Student: One binder residue stands out at this site: an asparagine in the middle of a helix, whose side chain hydrogen-bonds to the backbone of a target loop at three places. The target is D-Tyr-tRNAtyr deacylase from Paenibacillus, or perhaps one domain of it, and the binder is an 85-residue minibinder.
Target sequence: MTEPQAALPAAECLFQSVIDFDTEAERVSAFVTMLFRNAGSEPIEQPRIILSVSPARSCDISGKILSPQLIPAFSVYGKDGRKSGWSFTEDEWFANGKATGEYIIQSIEPLTMPPGVWLEMPDFHVSCAMERLRDGPLAIHGLLEAGELRFPVLNPISIHCSF
Starting binder, the first baseline: MSKLKIKIEKVKKNGELKLRIIGTDSDGEKNIAYLNVYEDEDGEYYAEKSEKETDVENEEFDSIVKNVQYYIVDIFPDEDEIIEE

Predicted starting complex, target first:
Amino acid sequence: MTEPQAALPAAECLFQSVIDFDTEAERVSAFVTMLFRNAGSEPIEQPRIILSVSPARSCDISGKILSPQLIPAFSVYGKDGRKSGWSFTEDEWFANGKATGEYIIQSIEPLTMPPGVWLEMPDFHVSCAMERLRDGPLAIHGLLEAGELRFPVLNPISIHCSF
Amino acid sequence: MSKLKIKIEKVKKNGELKLRIIGTDSDGEKNIAYLNVYEDEDGEYYAEKSEKETDVENEEFDSIVKNVQYYIVDIFPDEDEIIEE
Repeated sequence: MTEPQAALPAAECLFQSVIDFDTEAERVSAFVTMLFRNAGSEPIEQPRIILSVSPARSCDISGKILSPQLIPAFSVYGKDGRKSGWSFTEDEWFANGKATGEYIIQSIEPLTMPPGVWLEMPDFHVSCAMERLRDGPLAIHGLLEAGELRFPVLNPISIHCSF
Repeated sequence: MSKLKIKIEKVKKNGELKLRIIGTDSDGEKNIAYLNVYEDEDGEYYAEKSEKETDVENEEFDSIVKNVQYYIVDIFPDEDEIIEE
């Protein structure tokens, strides 16, 4: 069965991940790439990514998503000679993220999602001490947002640790 | 929470090549970290956090230091001045 192409705005969003259980450090880490594709027939402009991570205070997020304070230092040094990559958008992203578990992310350069093209936000990391997962899992959800359009990641991550 | 201003310097300290990362908050208080910079056999740069020389108690600043470490190959080969110490 061929995959239907929607006549209205549509996007497909997926996580690809590798999970690491470091028993010596007693930490769980998720190494994640978000993949997304415009499944509709019209370009989607200026998407935002909203990551939701729990337990909020206990999880560290790192990897390729840049702190806004570093953009001036890094924006001229992309491998392809242009500003590339993804950054947190809020000035208080760290404090807000620790308090709520929500992180708002955008491409550093303006981004258009052409119909049918897979794009990615690569190599972000979420880690948590195993003891902080006593009462619930390490969970990662994603949402692609563009104007009023909302497209959740279809395969959220949930990692349980036994004690 | 105070907004940090970040400065990154290439330094040679005690004959060792390092990145010095300085985060200044809105009150003027500074956080300082060092990354030890190495070159592998293929000429690729990589960095390791200098735990003995890093005084990092600010979690947001620590996150920024990890960002810099991840992107070392994009920072180090440029022609910026190296500060001798």
Which residues are involved?

Tutor: The asparagine is N67 on the binder, and the loop is G63, K64, I65, L66 and S67 on the target. N67 bonds to the backbone of G63, I65 and S67, bonds to S67 again, and lies against L66 and L70. Around it, the binder's helix runs along the target's Q69, L70 and F94, with F74 near its far end. Everything here, structures and binding effects alike, is computed; nothing has been measured.

Student: Take the helix's two neighbouring tyrosines. Y70 rests on the target's G63 and H125. Y71 bonds to the backbone of K64 and covers K64, L66 and F74. Is binding to the target worse or better with Y70→R/Y71→G?

Tutor: Worse, by prediction, so the baseline stays. R70 keeps H125 but loses G63, and G71 has no lasting contact with the target. Glycine has no side chain to cover the loop, which probably contributes, but the pair can't show which edit matters more.

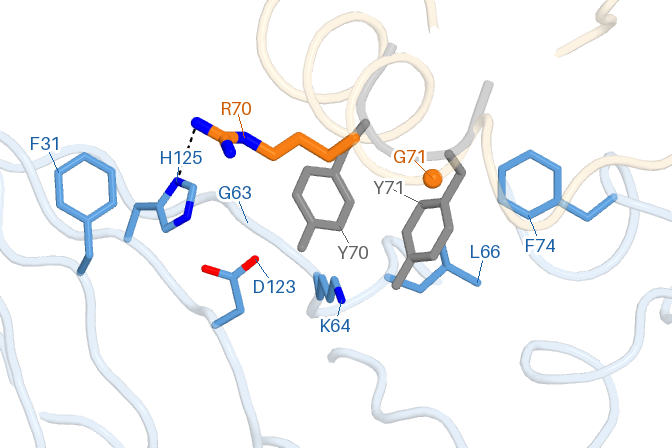
Binder edits Y70→R/Y71→G, with old side chains gray, new ones orange, and the target's F31, G63, K64, L66, F74, D123 and H125 blue. The close-ups each come from a single predicted structure, whose polar contacts are dashed; only those that persist from model to model count as bonds in the text.

Student: Now Y71 alone, still with its bond to K64 and its cover over K64, L66 and F74. What's the likely effect of Y71→F?

Tutor: Likely no real change in predicted binding, and the baseline is kept. F71 still covers K64, L66 and F74, but the bond to K64's backbone is gone, as is one from the binder's E60 to the target's Q69. Phenylalanine is tyrosine without the hydroxyl, so that polar group seems to add little here.

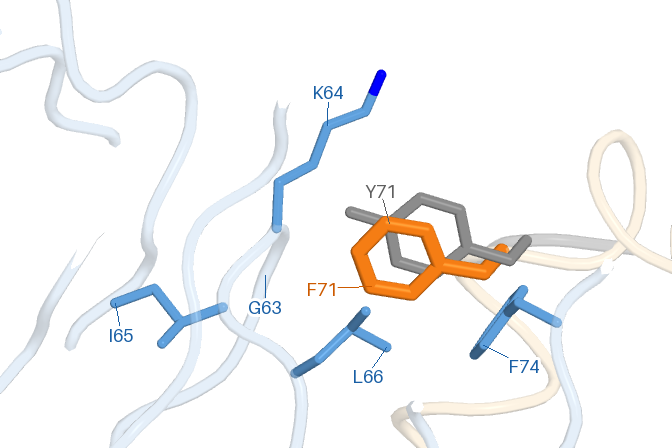
Binder edit Y71→F beside the target's G63, K64, I65, L66 and F74.

Student: At the start of the helix, E59 forms a salt bridge with the target's R57 and touches F94. In the loop after the helix, D78 touches the target's Y77. Good or bad for binding: E59→D/D78→T?

Tutor: Neither good nor bad, as predicted; the baseline stands. D59 still touches F94 but loses the salt bridge, perhaps because aspartate is shorter. T78 has no steady partner. Either both lost contacts count for little in the model, or the two edits offset each other.

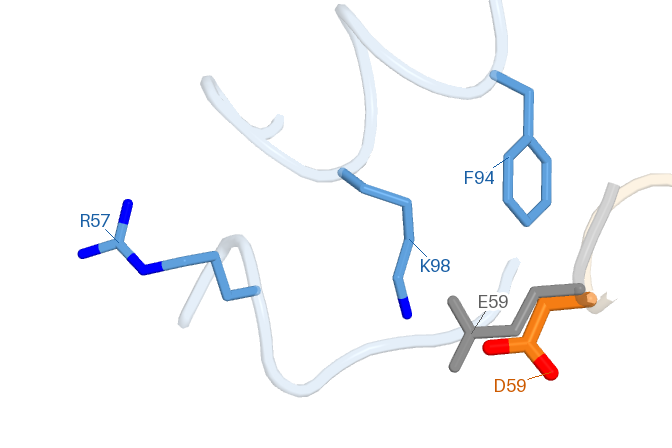
Binder edit E59→D beside the target's R57, F94 and K98.

Student: Back to N67, with its bonds along the G63–S67 loop and its contacts with L66 and L70. I was wondering whether you might tell me if the N67→S change makes this binder a weaker binder of the target.

Tutor: Yes, a weaker binder by prediction, so N67 stays. S67 only grazes the target's G63, I65, L66 and L70, and every hydrogen bond is lost. Serine is polar too, but smaller, so it probably falls short of the loop.

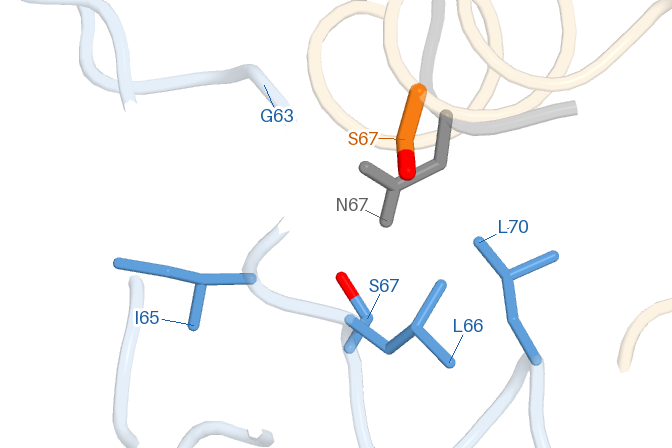
Binder edit N67→S beside the target's G63, I65, L66, S67 and L70.

Student: And a much larger side chain at the same place, where N67 makes those same loop bonds? Does the N67→W variant outperform the baseline at binding?

Tutor: No, it underperforms, and the predicted loss is large. The baseline is unchanged. The model can't settle on a position for W67, so there are no new contacts to describe. A bulky, mostly nonpolar ring is likely a poor match for a spot where asparagine bonds to backbone.

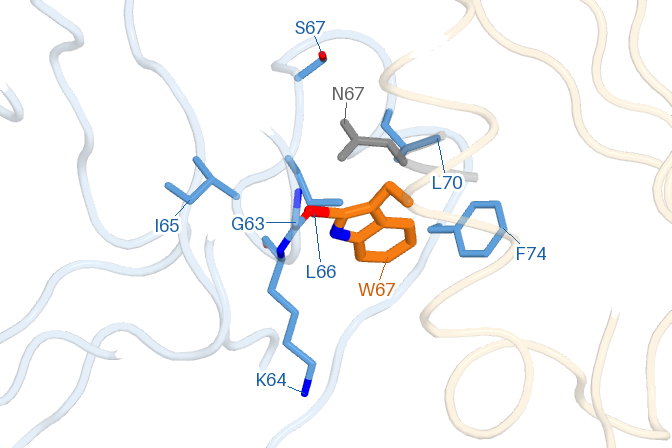
Binder edit N67→W beside the target's G63, K64, I65, L66, S67, L70 and F74.

Student: D78, in the loop after the helix, has only its contact with the target's Y77. Is binding to the target worse or better with D78→E?

Tutor: Neither; predicted binding is unchanged, and so is the baseline. E78 keeps the negative charge but has no steady contact with the target. The touch on Y77 was probably worth little.

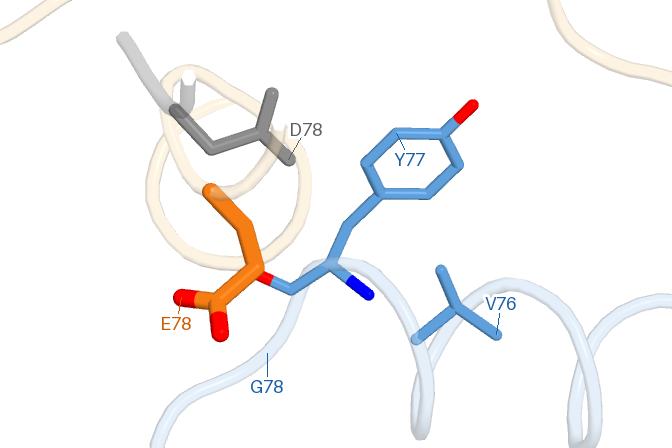
Binder edit D78→E beside the target's V76, Y77 and G78.

Student: Y71 again, with its bond to K64's backbone and its ring over K64, L66 and F74. What's the likely effect of Y71→N?

Tutor: Likely a gain in binding, so this variant becomes the baseline and N71 is carried forward. N71 still touches the target's K64 and L66, but gives up F74 and the bond to K64, and the binder's I6 no longer touches L70. The contacts alone don't explain a gain. One inference is that a smaller, polar side chain suits this loop better than a large ring.

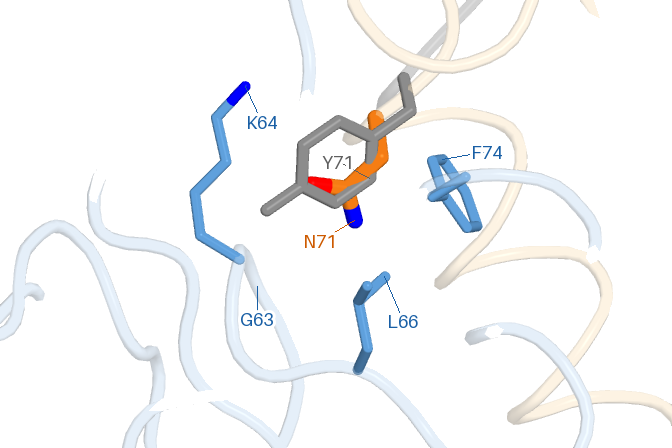
Binder edit Y71→N beside the target's G63, K64, L66 and F74.

Student: In this baseline, I6, on the binder's first strand, lies against the target's Q69. E79, in the loop after the helix, has no steady contact. Good or bad for binding: I6→Y/E79→Q?

Tutor: Bad, by prediction, and the baseline stays. Yet Y6 touches both Q69 and L70, and Q79 grazes A73 and Y77. The contacts don't explain the loss, and the pair can't show which edit causes it.

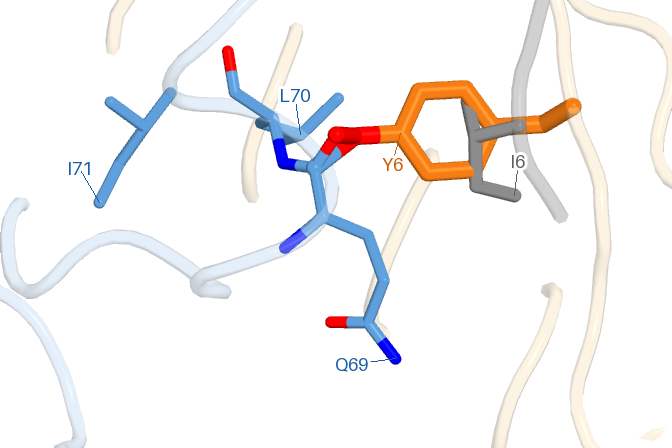
Binder edit I6→Y beside the target's Q69, L70 and I71.

Student: K3 sits in a loop near the binder's start. It had a salt bridge with the target's D91 in the starting design, but in this baseline it only brushes D91 and E92. I was wondering whether you might tell me if the K3→N change makes this binder a weaker binder of the target.

Tutor: Not weaker, just equivalent, as far as the model predicts, so K3 stays. N3 has no lasting contact with the target. Asparagine drops the positive charge that could attract D91 and E92, but that attraction seems to matter little here.

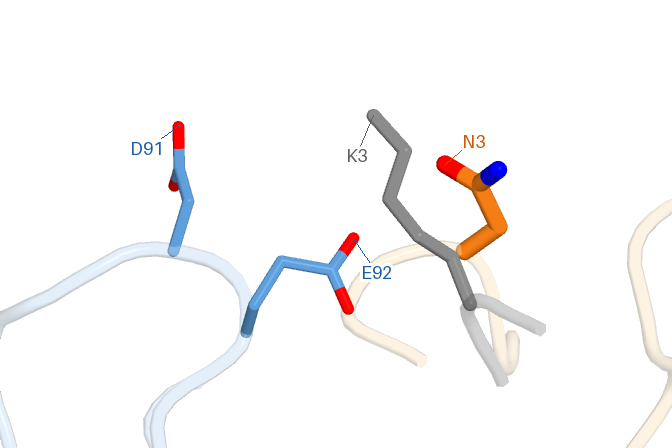
Binder edit K3→N beside the target's D91 and E92.

Student: D80, in the loop after the helix, touches nothing steadily. Does the D80→G variant outperform the baseline at binding?

Tutor: No, they are predicted to perform alike, and the baseline is kept. G80 makes no steady contact either. An edit at a residue that isn't touching the target might well be expected to change little.

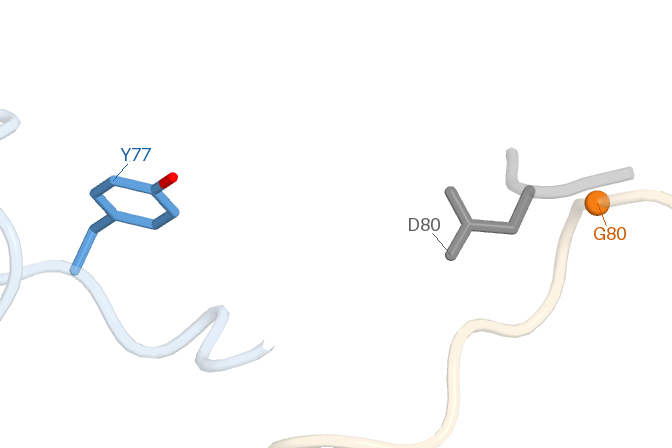
Binder edit D80→G beside the target's Y77.

Student: E60, near the start of the helix, lies against the target's F94; the bond to Q69 seen in the starting design is absent from this baseline. Is binding to the target worse or better with E60→P?

Tutor: Worse, in the prediction, so E60 stays. P60 still touches F94, so the listed contact doesn't account for the loss. Proline fits poorly inside most helices, and a disturbed helix is a plausible reason.

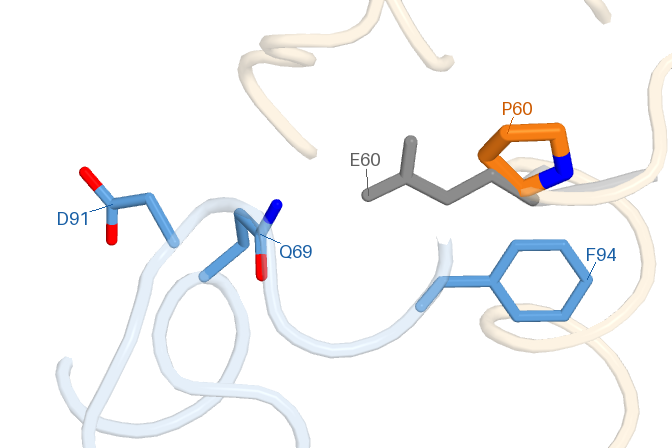
Binder edit E60→P beside the target's Q69, D91 and F94.

Student: N67 still has its bonds to G63, I65 and S67 and its contacts with L66 and L70, while E79 touches nothing steadily. What's the likely effect of N67→D/E79→L?

Tutor: Likely a large loss in binding, so the baseline stands. D67 only grazes the target's S62, G63, I65 and L70, with no hydrogen bonds left. L79 has no steady contact, though D78 now touches S75. Aspartate is close to asparagine in size but negatively charged, so charge may be the problem at 67. The accompanying edit keeps that uncertain.

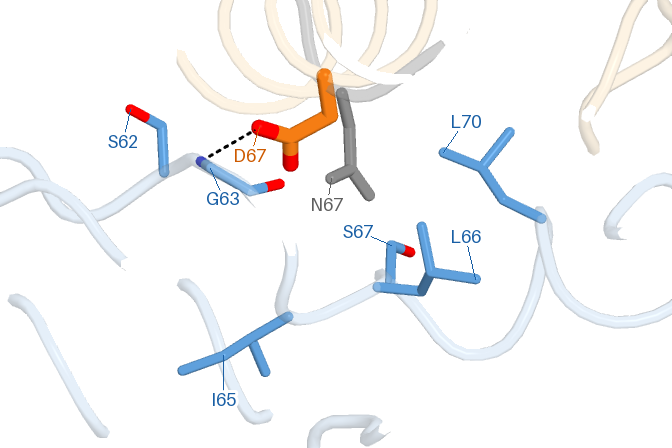
Binder edit N67→D beside the target's S62, G63, I65, L66, S67 and L70.

Student: N67 makes the same loop contacts, and I75, near the end of the helix, lies against the target's F74. Good or bad for binding: N67→F/I75→Y?

Tutor: Bad, and by a wide margin in the prediction; the baseline is kept. Oddly, there are more contacts. F67 turns to I61, S62, I65, F88 and W93, and Y75 touches F74, V76 and Y77. The binder's I6 gains L70, and its I8 gains A73 and F74. What disappears is N67's set of bonds to the loop, and a nonpolar ring can't replace them. That may be the reason, though I75→Y could share the blame.

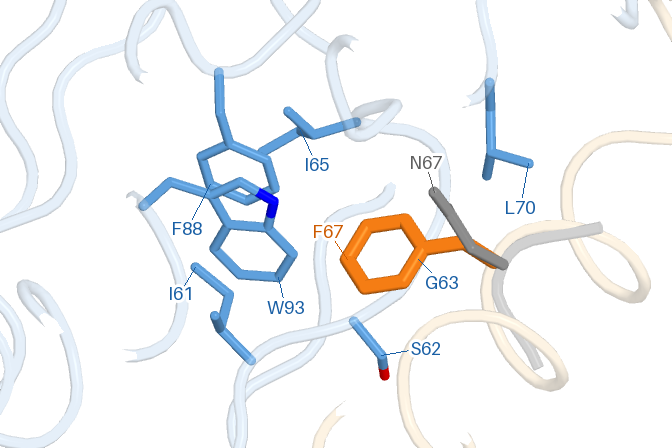
Binder edit N67→F beside the target's I61, S62, G63, I65, L70, F88 and W93.

Student: V68, next to N67 on the helix, lies against the target's L70, and D78 has no steady contact. I was wondering whether you might tell me if the V68→A/D78→N change makes this binder a weaker binder of the target.

Tutor: Not weaker; stronger, in fact, by prediction. This variant becomes the baseline, carrying A68 and N78 forward with N71. A68 still touches L70, and N78 hydrogen-bonds to the backbone of A73. The binder's I8 gains L70, while N67 loses L66. The new bond from an uncharged side chain may help, but the two edits came together, so neither can be credited alone.

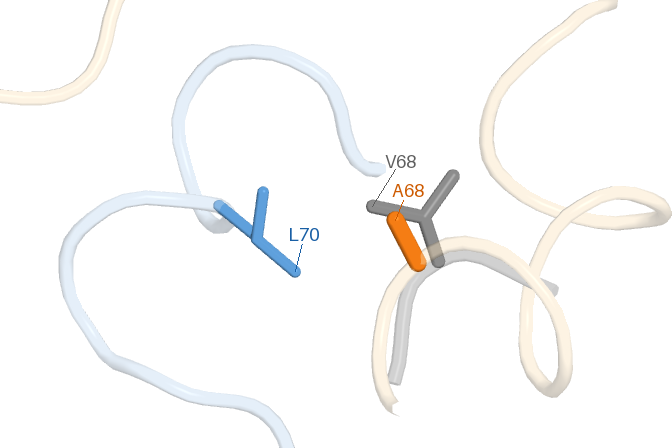
Binder edit V68→A beside the target's L70.

Student: F76, near the end of the helix, has no steady contact with the target. Does the F76→M variant outperform the baseline at binding?

Tutor: No, it is predicted to underperform, so F76 stays. M76 doesn't touch the target either, but a backbone-to-backbone hydrogen bond between the binder's D74 and the target's S75 is lost. Methionine isn't aromatic, so F76 may help hold this end of the helix in place from within the binder. That is only an inference.

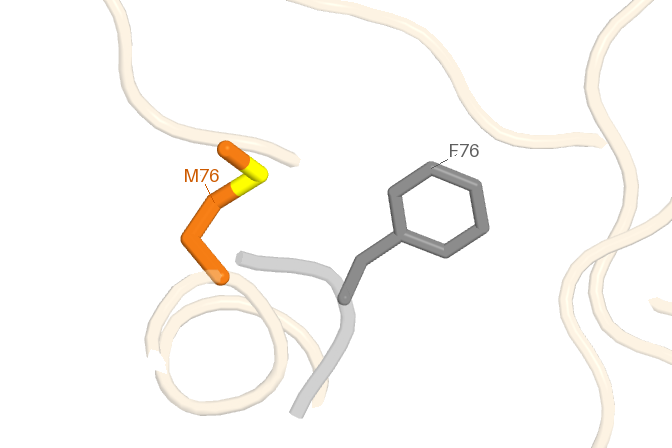
Binder edit F76→M, with the old binder laid onto the new pose and no target residue close enough to be drawn.

Student: In this baseline, N67 bonds to G63, I65 and S67 and touches L70. Y70 now hydrogen-bonds to the target's D123 and H125 and lies against both, as well as G63 and K64. Is binding to the target worse or better with N67→Y/Y70→Q?

Tutor: Far worse, by prediction, and the baseline is unchanged. The model finds no reliable position for either new side chain, so their contacts can't be read. Tyrosine is much bulkier than asparagine, and glutamine lacks tyrosine's ring, so both edits could hurt. Their shares can't be separated.

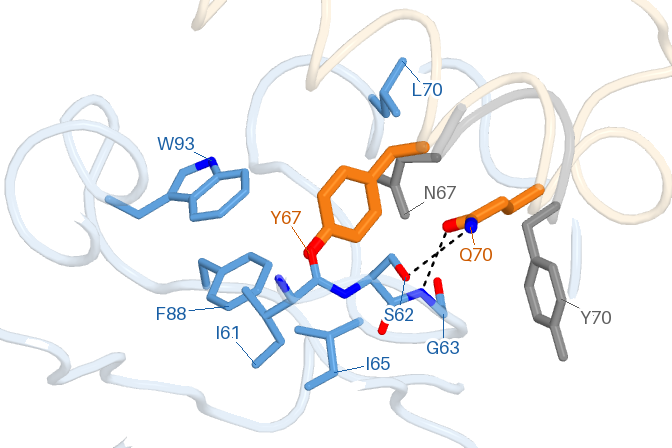
Binder edits N67→Y/Y70→Q beside the target's I61, S62, G63, I65, L70, F88 and W93.

Student: So which design comes out on top?

Tutor: The current baseline, which is the starting binder with Y71→N, V68→A and D78→N. It is predicted to bind far more strongly than the start, though whether it really binds is unknown.
Best design: MSKLKIKIEKVKKNGELKLRIIGTDSDGEKNIAYLNVYEDEDGEYYAEKSEKETDVENEEFDSIVKNAQYNIVDIFPNEDEIIEE

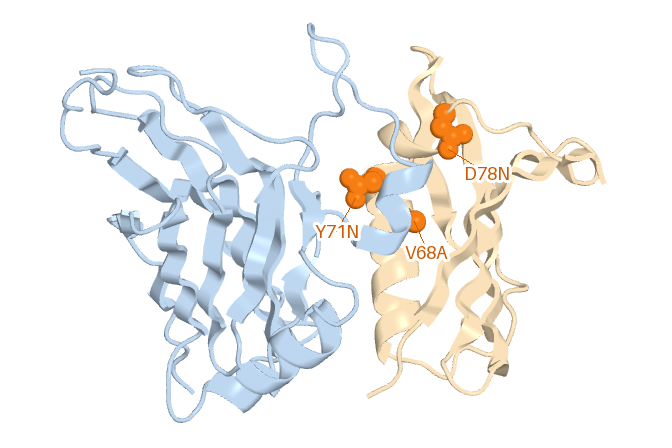
The whole final complex, with the target pale blue, the binder pale orange, and the side chains that differ from the start shown as orange spheres.

Student: What does this target want from a binder, then?

Tutor: Above all, the predictions favor asparagine at 67, facing the target's G63–S67 loop. Serine loses on its own, tryptophan loses heavily on its own, and aspartate, phenylalanine and tyrosine lose heavily in pairs. What seems to be needed is a side chain that is polar, uncharged and the right size.

Beside it, position 71 favors a small polar side chain: asparagine beats tyrosine, while phenylalanine only equals it. At 70, the aromatic, hydrogen-bonding tyrosine looks worth keeping near D123 and H125, but it was only ever replaced alongside another edit.

Along L70 and F74, modest nonpolar side chains such as I8, I64, A68 and I75 suit the greasy surface. Asparagine at 78 may help by bonding to A73's backbone, though its gain is shared with A68. Threonine and glutamate there bring no predicted gain.

The predictions also advise against proline at 60 and against replacing F76, even though F76 never touches the target. The charge at K3 and the residue at D80 appear to matter little. And a longer list of contacts is no guarantee: the phenylalanine variant at 67 gains many and is still predicted to bind far worse.